A tryptophan on a helix of the endoribonuclease YbeY from Synechococcus sp. marks one side of the site we are looking at. The site continues along a β-strand to a cluster of histidines and a loop carrying a proline and acidic side chains. The binder is an 84-residue miniprotein built on β-strands. All the structures and outcomes here come from computation, and no affinity has been measured.

Target sequence: MNPLAAIELDLAYLGPDPLGEDRWVELLSSWLAQLQAELPSPLKADAYSLGLQFCDDAAIAELNGQWRQQPKPTDVLSFAAQEDAPEPLEGLPIELGDIVISIPTAERQAPEHGHSLQQELLFLASHGLLHLLGWDHPDEASLAAMLSRQDALVQGAAAH

Starting binder: GVIFRAGGFRLDLDRVDDGRVLLRDERPPDGYRIVHRLSAIRLSENVVRVYLAREITYRRADGREVVDPVILVYRIDLERARRQ

Predicted structure:
């Protein structure tokens, strides 16, 4: 029995970034496989689709302004798709939504977190992925749980 | 009509007014703040898209403030919702 059975990922990638599209497909597929047993039944699947976009501060500030009325840069924005159908469509991947990351903000934040840029991008993308999968942190306990789960995913990736 | 509930909001999807934004601001203790912003757009006669932006602000142990936004995106099929 292989608990990390292959996950098919339809990734809508808009770069560039230091890791590149092929690496992100490998990472996100691996993370989805690791998380699958923890997901509620409607999100358990063998195939997913999501978008991953890297951009500059101006682009992410424009997006941030649309939703928060304060057009300031942010490190990551997550657009989590919420399915209102009782069953997933047969033969189609589950659409998770989109993750948008500012490279310049990640560059500035990385040293503050003791990270290389690549480590910071893993941290931000894993955080975005957990939000797309329904993780949230309305209190200290849920925040600690979410950060601990991210750390496990990121540490596994860094071992390569 | 068809009533949508999320994030502490209640919205009649049969009466969606494009561009209207509903806001809810929570301030739990210790500097934790949760702002919810809901808006809805009718895409067709039977389809409404609802956006629930949630912004969580909290303070790290080192004193740094973190702002973590997420936008929940719903697509509601009114014909299906009415059957329920």
């Amino acid at each position: 029995m292989n608990p990390l059975a292959a996950i098919e990922l339809d990734l809508a990638y808009l770069g560039p970034d230091p890791l590149g599209e092929d690496r992100w497909v490998e990472l996100l597929s691996s993370w989805l496989a690791q998380l699958q047993a923890e997901l509620p039944s409607p999100l358990k699947a063998d195939a997913y689709s999501l978008g991953l976009q890297f951009c500059d501060d101006a682009a992410i500030a424009e997006l941030n302004g649309q939703w928060r009325q304060q057009p300031k840069p942010t490190d990551v924005l997550s657009f989590a798709a919420q399915e209102d159908a009782p069953e997933p469509l047969e033969g189609l991947p589950i659409e998770l939504g989109d993750i948008v990351i500012s490279i310049p903000t990640a560059e500035r934040q990385a040293p503050e977190h003791g990270h290389s840029l690549q480590q910071e991008l893993l941290f931000l993308a894993s955080h975005g992925l957990l939000h797309l999968l329904g993780w949230d942190h309305p209190d200290e306990a849920s925040l600690a749980a979410m950060l601990s789960r991210q750390d496990a995913l990121v540490q596994g990736a860094a071992a390569h | 009509g068809v009533i949508f509930r999320a994030g502490g909001f209640r919205l009649d999807l049969d009466r969606v007014d494009d561009g209207r934004v509903l806001l809810r601001d929570e301030r739990p203790p210790d500097g934790y703040r949760i702002v919810h912003r809901l808006s809805a757009i009718r895409l067709s006669e039977n389809v409404v898209r609802v956006y629930l932006a949630r912004e969580i602000t909290y303070r790290r142990a080192d004193g740094r403030e973190v702002v973590d936004p997420v936008i929940l995106v719903y697509r509601i099929d009114l014909e299906r919702a009415r059957r329920q």

In the starting model, the binder's sixth strand pairs with the target's strand, Ile71 and Val73 making backbone hydrogen bonds to target Ser78, Ala80 and Gln82. Binder Asp68 hydrogen-bonds to target His127, His131 and His137, while binder Arg37, Tyr51 and Ile71 lie against that tryptophan, Trp67. This design is our first running best.

Trial 1 makes Glu55→Lys/Tyr74→Thr, and predicted affinity stands far below that of the running best. Binder Glu55, on the fifth strand, had a salt bridge to target Arg68, and binder Tyr74, on the sixth, lay against target Gln82. The variant cannot be placed reliably, so its contacts are unknown. Putting a positive charge opposite an arginine and removing a ring could both hurt.

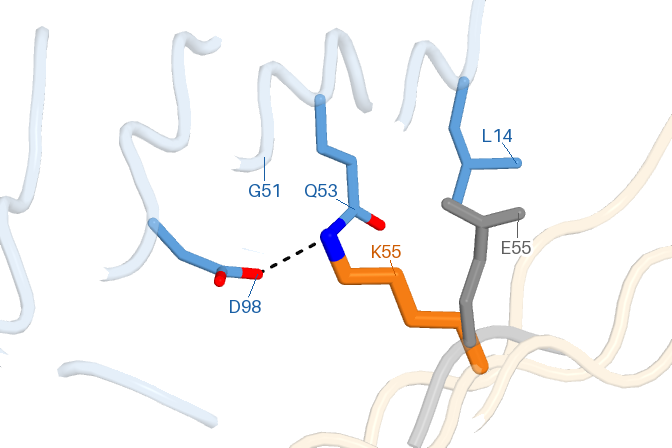
Glu55→Lys with the old binder laid onto the new pose, showing the old side chain in gray, the new one in orange, and target Leu14, Gly51, Gln53 and Asp98 in blue. Dashes in these pictures mark polar contacts in a single prediction; the discussion ignores those that don't recur across predictions.

Trial 2 makes Tyr32→Ser/Val70→Leu, and all told the variant is predicted to bind more weakly. Binder Tyr32 reached from a loop onto target Pro138 and Asp139, where serine finds no lasting contact. Leucine at binder position 70 meets target Ser78 and His131 just as valine did. I suspect the missing ring, though the two changes cannot be separated.

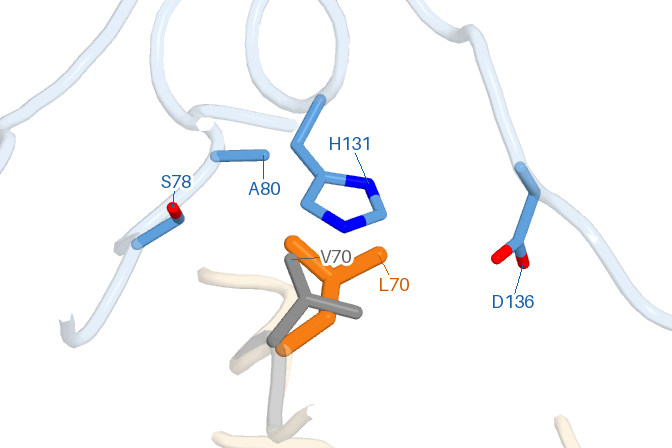
Val70→Leu with target Ser78, Ala80, His131 and Asp136.

Trial 3 examines Val73→His/Arg75→Ile, and the result is a large loss in predicted binding. Binder His73 keeps the backbone pairing, but its side chain meets target Ala81 instead of Phe79. Binder position 75 only grazes target Asp84 with either residue. A bulkier, more polar ring may sit poorly where valine lay on the pairing strand.

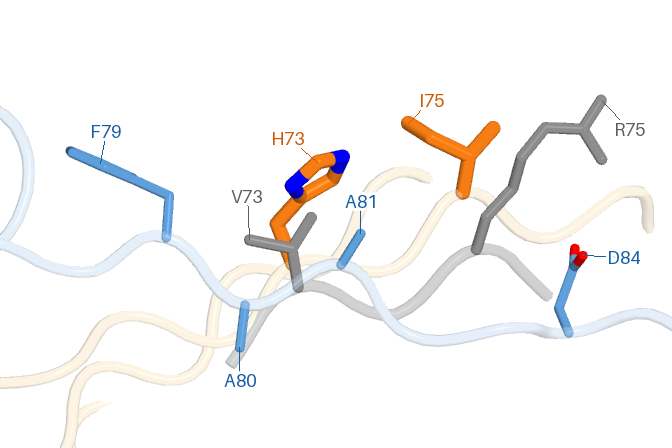
Val73→His/Arg75→Ile with target Phe79, Ala80, Ala81 and Asp84.

Upon Ile34→Leu/Arg64→Leu/Ile76→Ser in trial 4, the complex is predicted to form far less readily, and no dependable arrangement emerges. Binder Ile34, on the fourth strand, had touched target Pro138, and binder Arg64 had a salt bridge to target Glu112 that leucine cannot make. Binder Ile76 had no consistent target contact, though serine there might weaken the binder's own sheet.

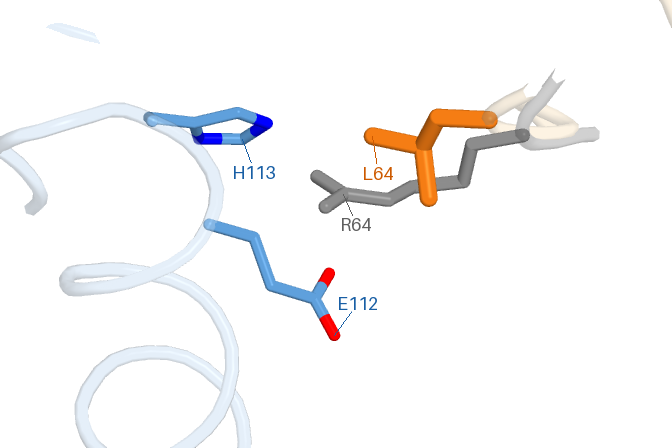
Arg64→Leu with target Glu112 and His113.

After Tyr32→Phe/Tyr74→Trp in trial 5, computed affinity stands above that of the running best. Binder Phe32 keeps target Pro138 and Asp139 and adds Glu140 and Leu143, perhaps because a ring without a hydroxyl settles more easily against nonpolar atoms. Binder Trp74 offers a broader face to target Gln82, and binder Arg60 gains a hydrogen bond to target His113. Either change could be responsible, and both are carried forward.

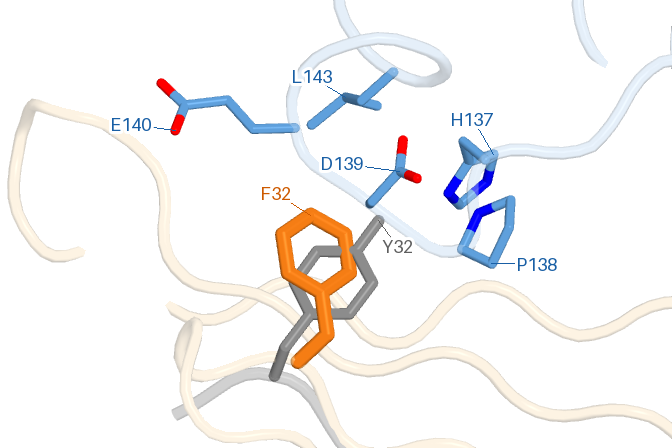
Tyr32→Phe with target His137, Pro138, Asp139, Glu140 and Leu143.

Trial 6 makes Ala53→Gln/Trp74→Leu, and on balance the variant is expected to bind more weakly. Binder Ala53 only brushed target Trp67 and Arg68, whereas glutamine lies against both and hydrogen-bonds to their backbone. Binder Leu74 still reaches target Gln82, but the bond from binder Arg60 to target His113 goes. Losing the flat ring may outweigh the new bonds, or glutamine may itself be costly to accommodate.

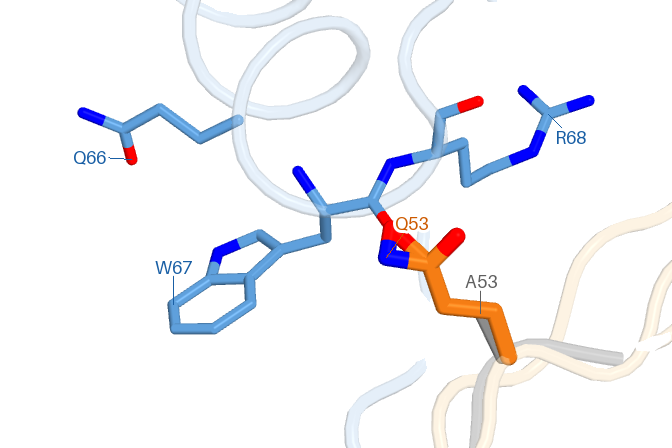
Ala53→Gln with target Gln66, Trp67 and Arg68.

Trial 7 tests Ile71→Leu/Val73→Arg, and the result is a large loss in modelled binding. The strand pairing survives, binder Leu71 adds target Arg68 to its contacts with Trp67 and Phe79, and binder Arg73 forms salt bridges to target Glu95 and Asp98. Although binder Arg60 loses its hydrogen bond, the contacts hardly explain so large a drop. Both changes remove β-branched residues, which favor strands, and stripping water from an arginine may cost more than its bridges repay.

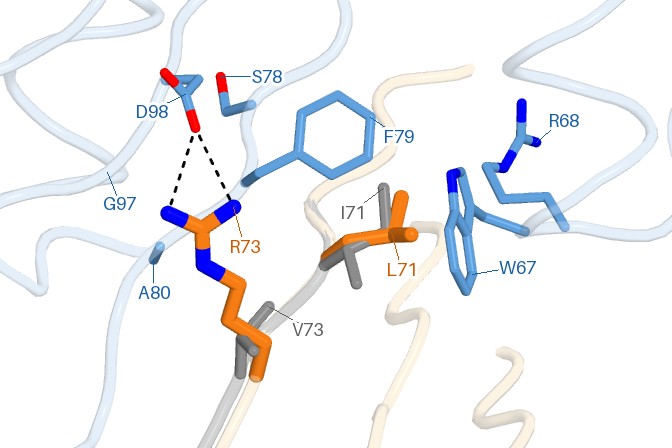
Ile71→Leu/Val73→Arg with target Trp67, Arg68, Ser78, Phe79, Ala80, Gly97 and Asp98.

Upon Arg10→Glu/Ala53→Val in trial 8, the complex is predicted to form slightly more readily. Binder position 10, on the second strand, has no persistent target contact, and binder Val53 skims target Trp67 and Arg68 much as alanine did. The contacts give no clear reason, though valine may steady the fifth strand. Both changes join the running best.

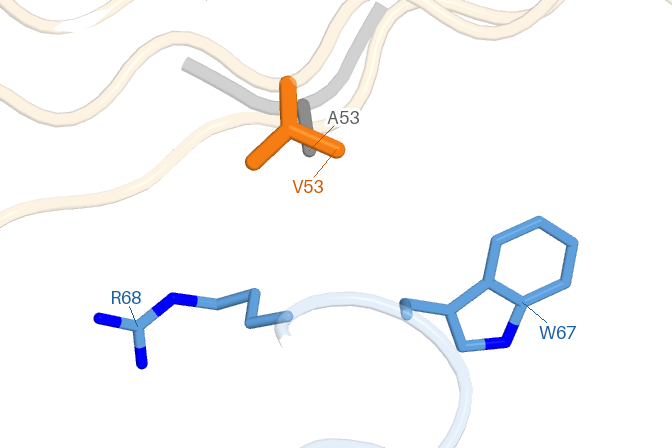
Ala53→Val with target Trp67 and Arg68.

After Gly7→Asp/Ile56→Thr/Leu72→Phe in trial 9, predicted affinity stands slightly above that of the running best. Binder Asp7 sits in a loop with no regular partner on the target, and binder Thr56 keeps isoleucine's contact with target His137. Binder Phe72 covers target Ala80 as well as Gln82, a plausible but unproven source of the gain. All three changes are kept.

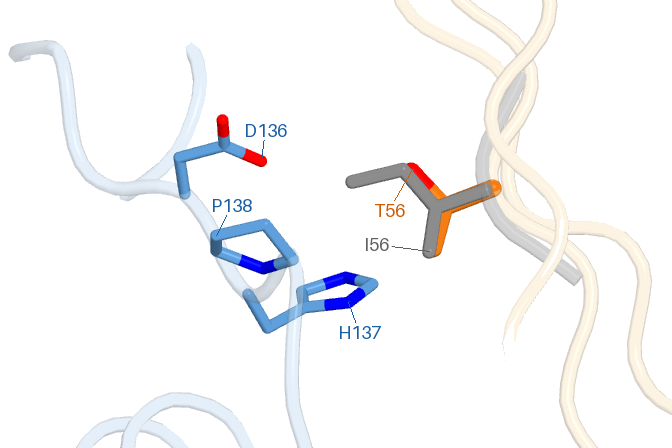
Ile56→Thr with target Asp136, His137 and Pro138.

Trial 10 makes Phe32→Arg/Trp74→Tyr, and all told the variant is predicted to bind far more weakly. Binder Arg32 hydrogen-bonds to the backbone of target His137 and Pro138 but gives up Glu140 and Leu143, and binder Asp30 comes close to the like-charged target Glu140. Binder Tyr74 still meets target Gln82, with a smaller ring. Polar bonds seem a poor exchange for aromatic packing on this loop, though position 74 may share the blame.

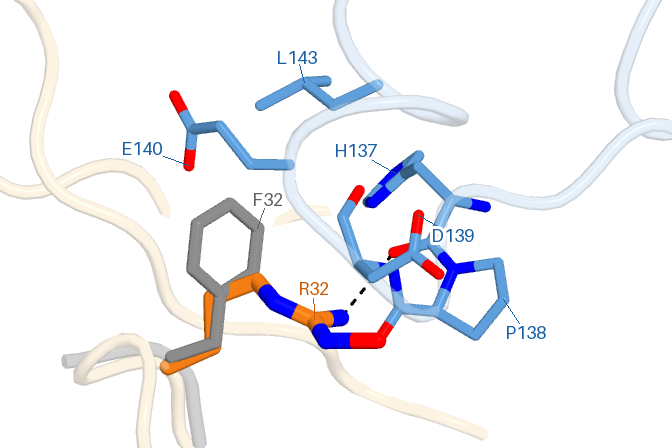
Phe32→Arg with target His137, Pro138, Asp139, Glu140 and Leu143.

Trial 11 examines Ser39→Val/Ala61→Pro, and the result is near parity in predicted binding. Neither binder position, one on the fourth strand and one in a loop, holds a target contact before or after, which probably explains the indifference. The running best stays as it is.

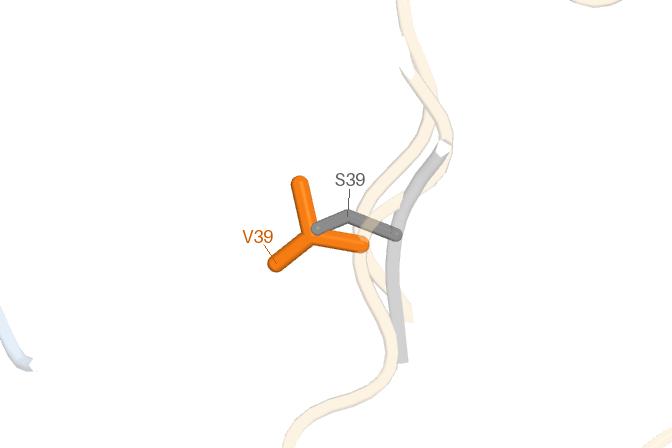
Ser39→Val, with no target residue near enough to draw.

Upon Arg27→Pro/Arg54→Phe in trial 12, the complex is expected to form far less readily. Binder Phe54 still lies against target Asp136 but cannot replace arginine's salt bridge, probably leaving the carboxylate beside a ring that does little for its charge. Binder position 27 has no stable target contact either way, although proline could distort its loop.

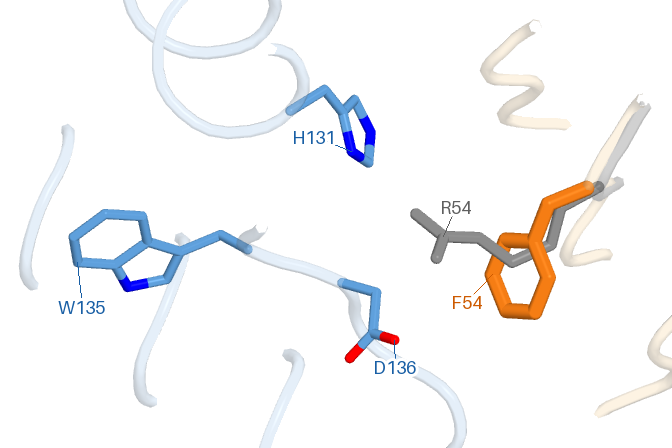
Arg54→Phe with target His131, Trp135 and Asp136.

After Phe32→Tyr/Thr56→Ile/Phe72→Leu in trial 13, computed affinity stands about level with that of the running best. Binder Tyr32 loses target Leu143 but keeps Pro138, Asp139 and Glu140, and hydrogen-bonds to the Asp139 backbone. Binder Ile56 still touches target His137, while binder Leu72 lets go of target Ala80. These three starting residues seem acceptable together, perhaps through offsetting effects, but they are not adopted.

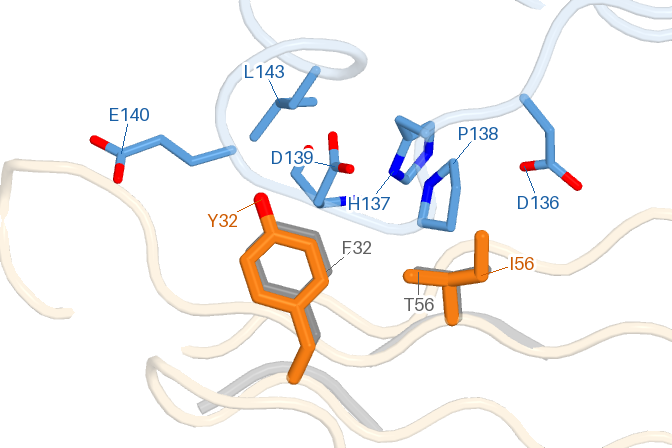
Phe32→Tyr/Thr56→Ile with target Asp136, His137, Pro138, Asp139, Glu140 and Leu143.

Trial 14 makes Arg27→Pro/Arg54→Phe/Thr57→Ile, and overall the variant is predicted to bind more weakly. The salt bridge to target Asp136 is again missing, and binder Phe54 now scarcely reaches that residue. Binder Pro27 and Ile57 make no sustained target contact. The loss is smaller than in trial 12, so isoleucine may help by supporting the fifth strand, which the contacts cannot confirm.

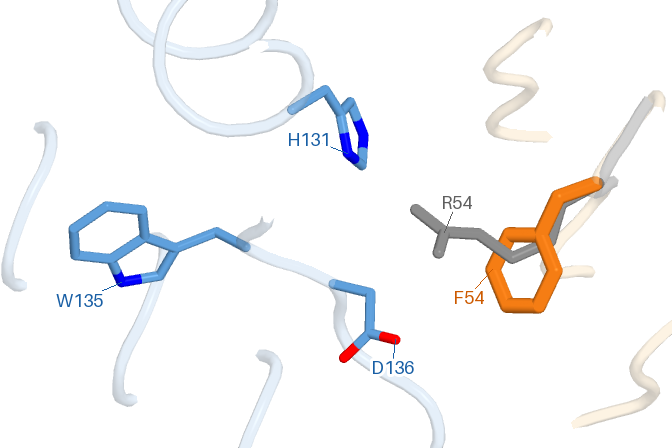
Arg54→Phe beside target His131, Trp135 and Asp136.

The best design overall is the one from trial 9, carrying Gly7→Asp/Arg10→Glu/Tyr32→Phe/Ala53→Val/Ile56→Thr/Leu72→Phe/Tyr74→Trp. It is predicted to bind far better than the start, and its interface is modelled with confidence.

Final binder: GVIFRADGFELDLDRVDDGRVLLRDERPPDGFRIVHRLSAIRLSENVVRVYLVRETTYRRADGREVVDPVIFVWRIDLERARRQ

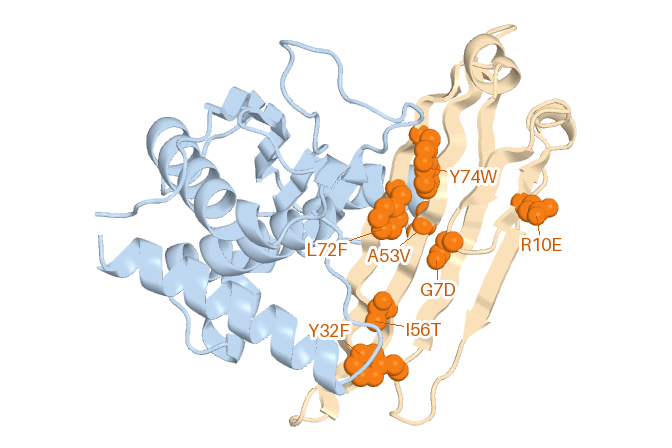
The whole final complex, with the target in pale blue, the binder in pale orange, and side chains that differ from the start as orange spheres.

For this target, the predictions favor a binder strand paired with target Ser78, Ala80 and Gln82, bearing β-branched Ile71 and Val73, phenylalanine or leucine at 72, and a broad aromatic at 74. They also favor phenylalanine or tyrosine at binder position 32 against the target's Pro138 loop, and a small nonpolar residue at 53 near target Trp67. Around these, the better models keep salt bridges from binder Arg54, Glu55 and Arg64 to target Asp136, Arg68 and Glu112, respectively. Binder Asp68 engages the target's histidine cluster, though no trial varies it.

Since changes always come in groups, each preference is an inference. With that caution, the predictions argue against bulky polar residues at binder position 73, against removing the rings at 32 or 74, and against neutralizing or reversing the paired charges, even when a variant picks up new polar contacts in exchange.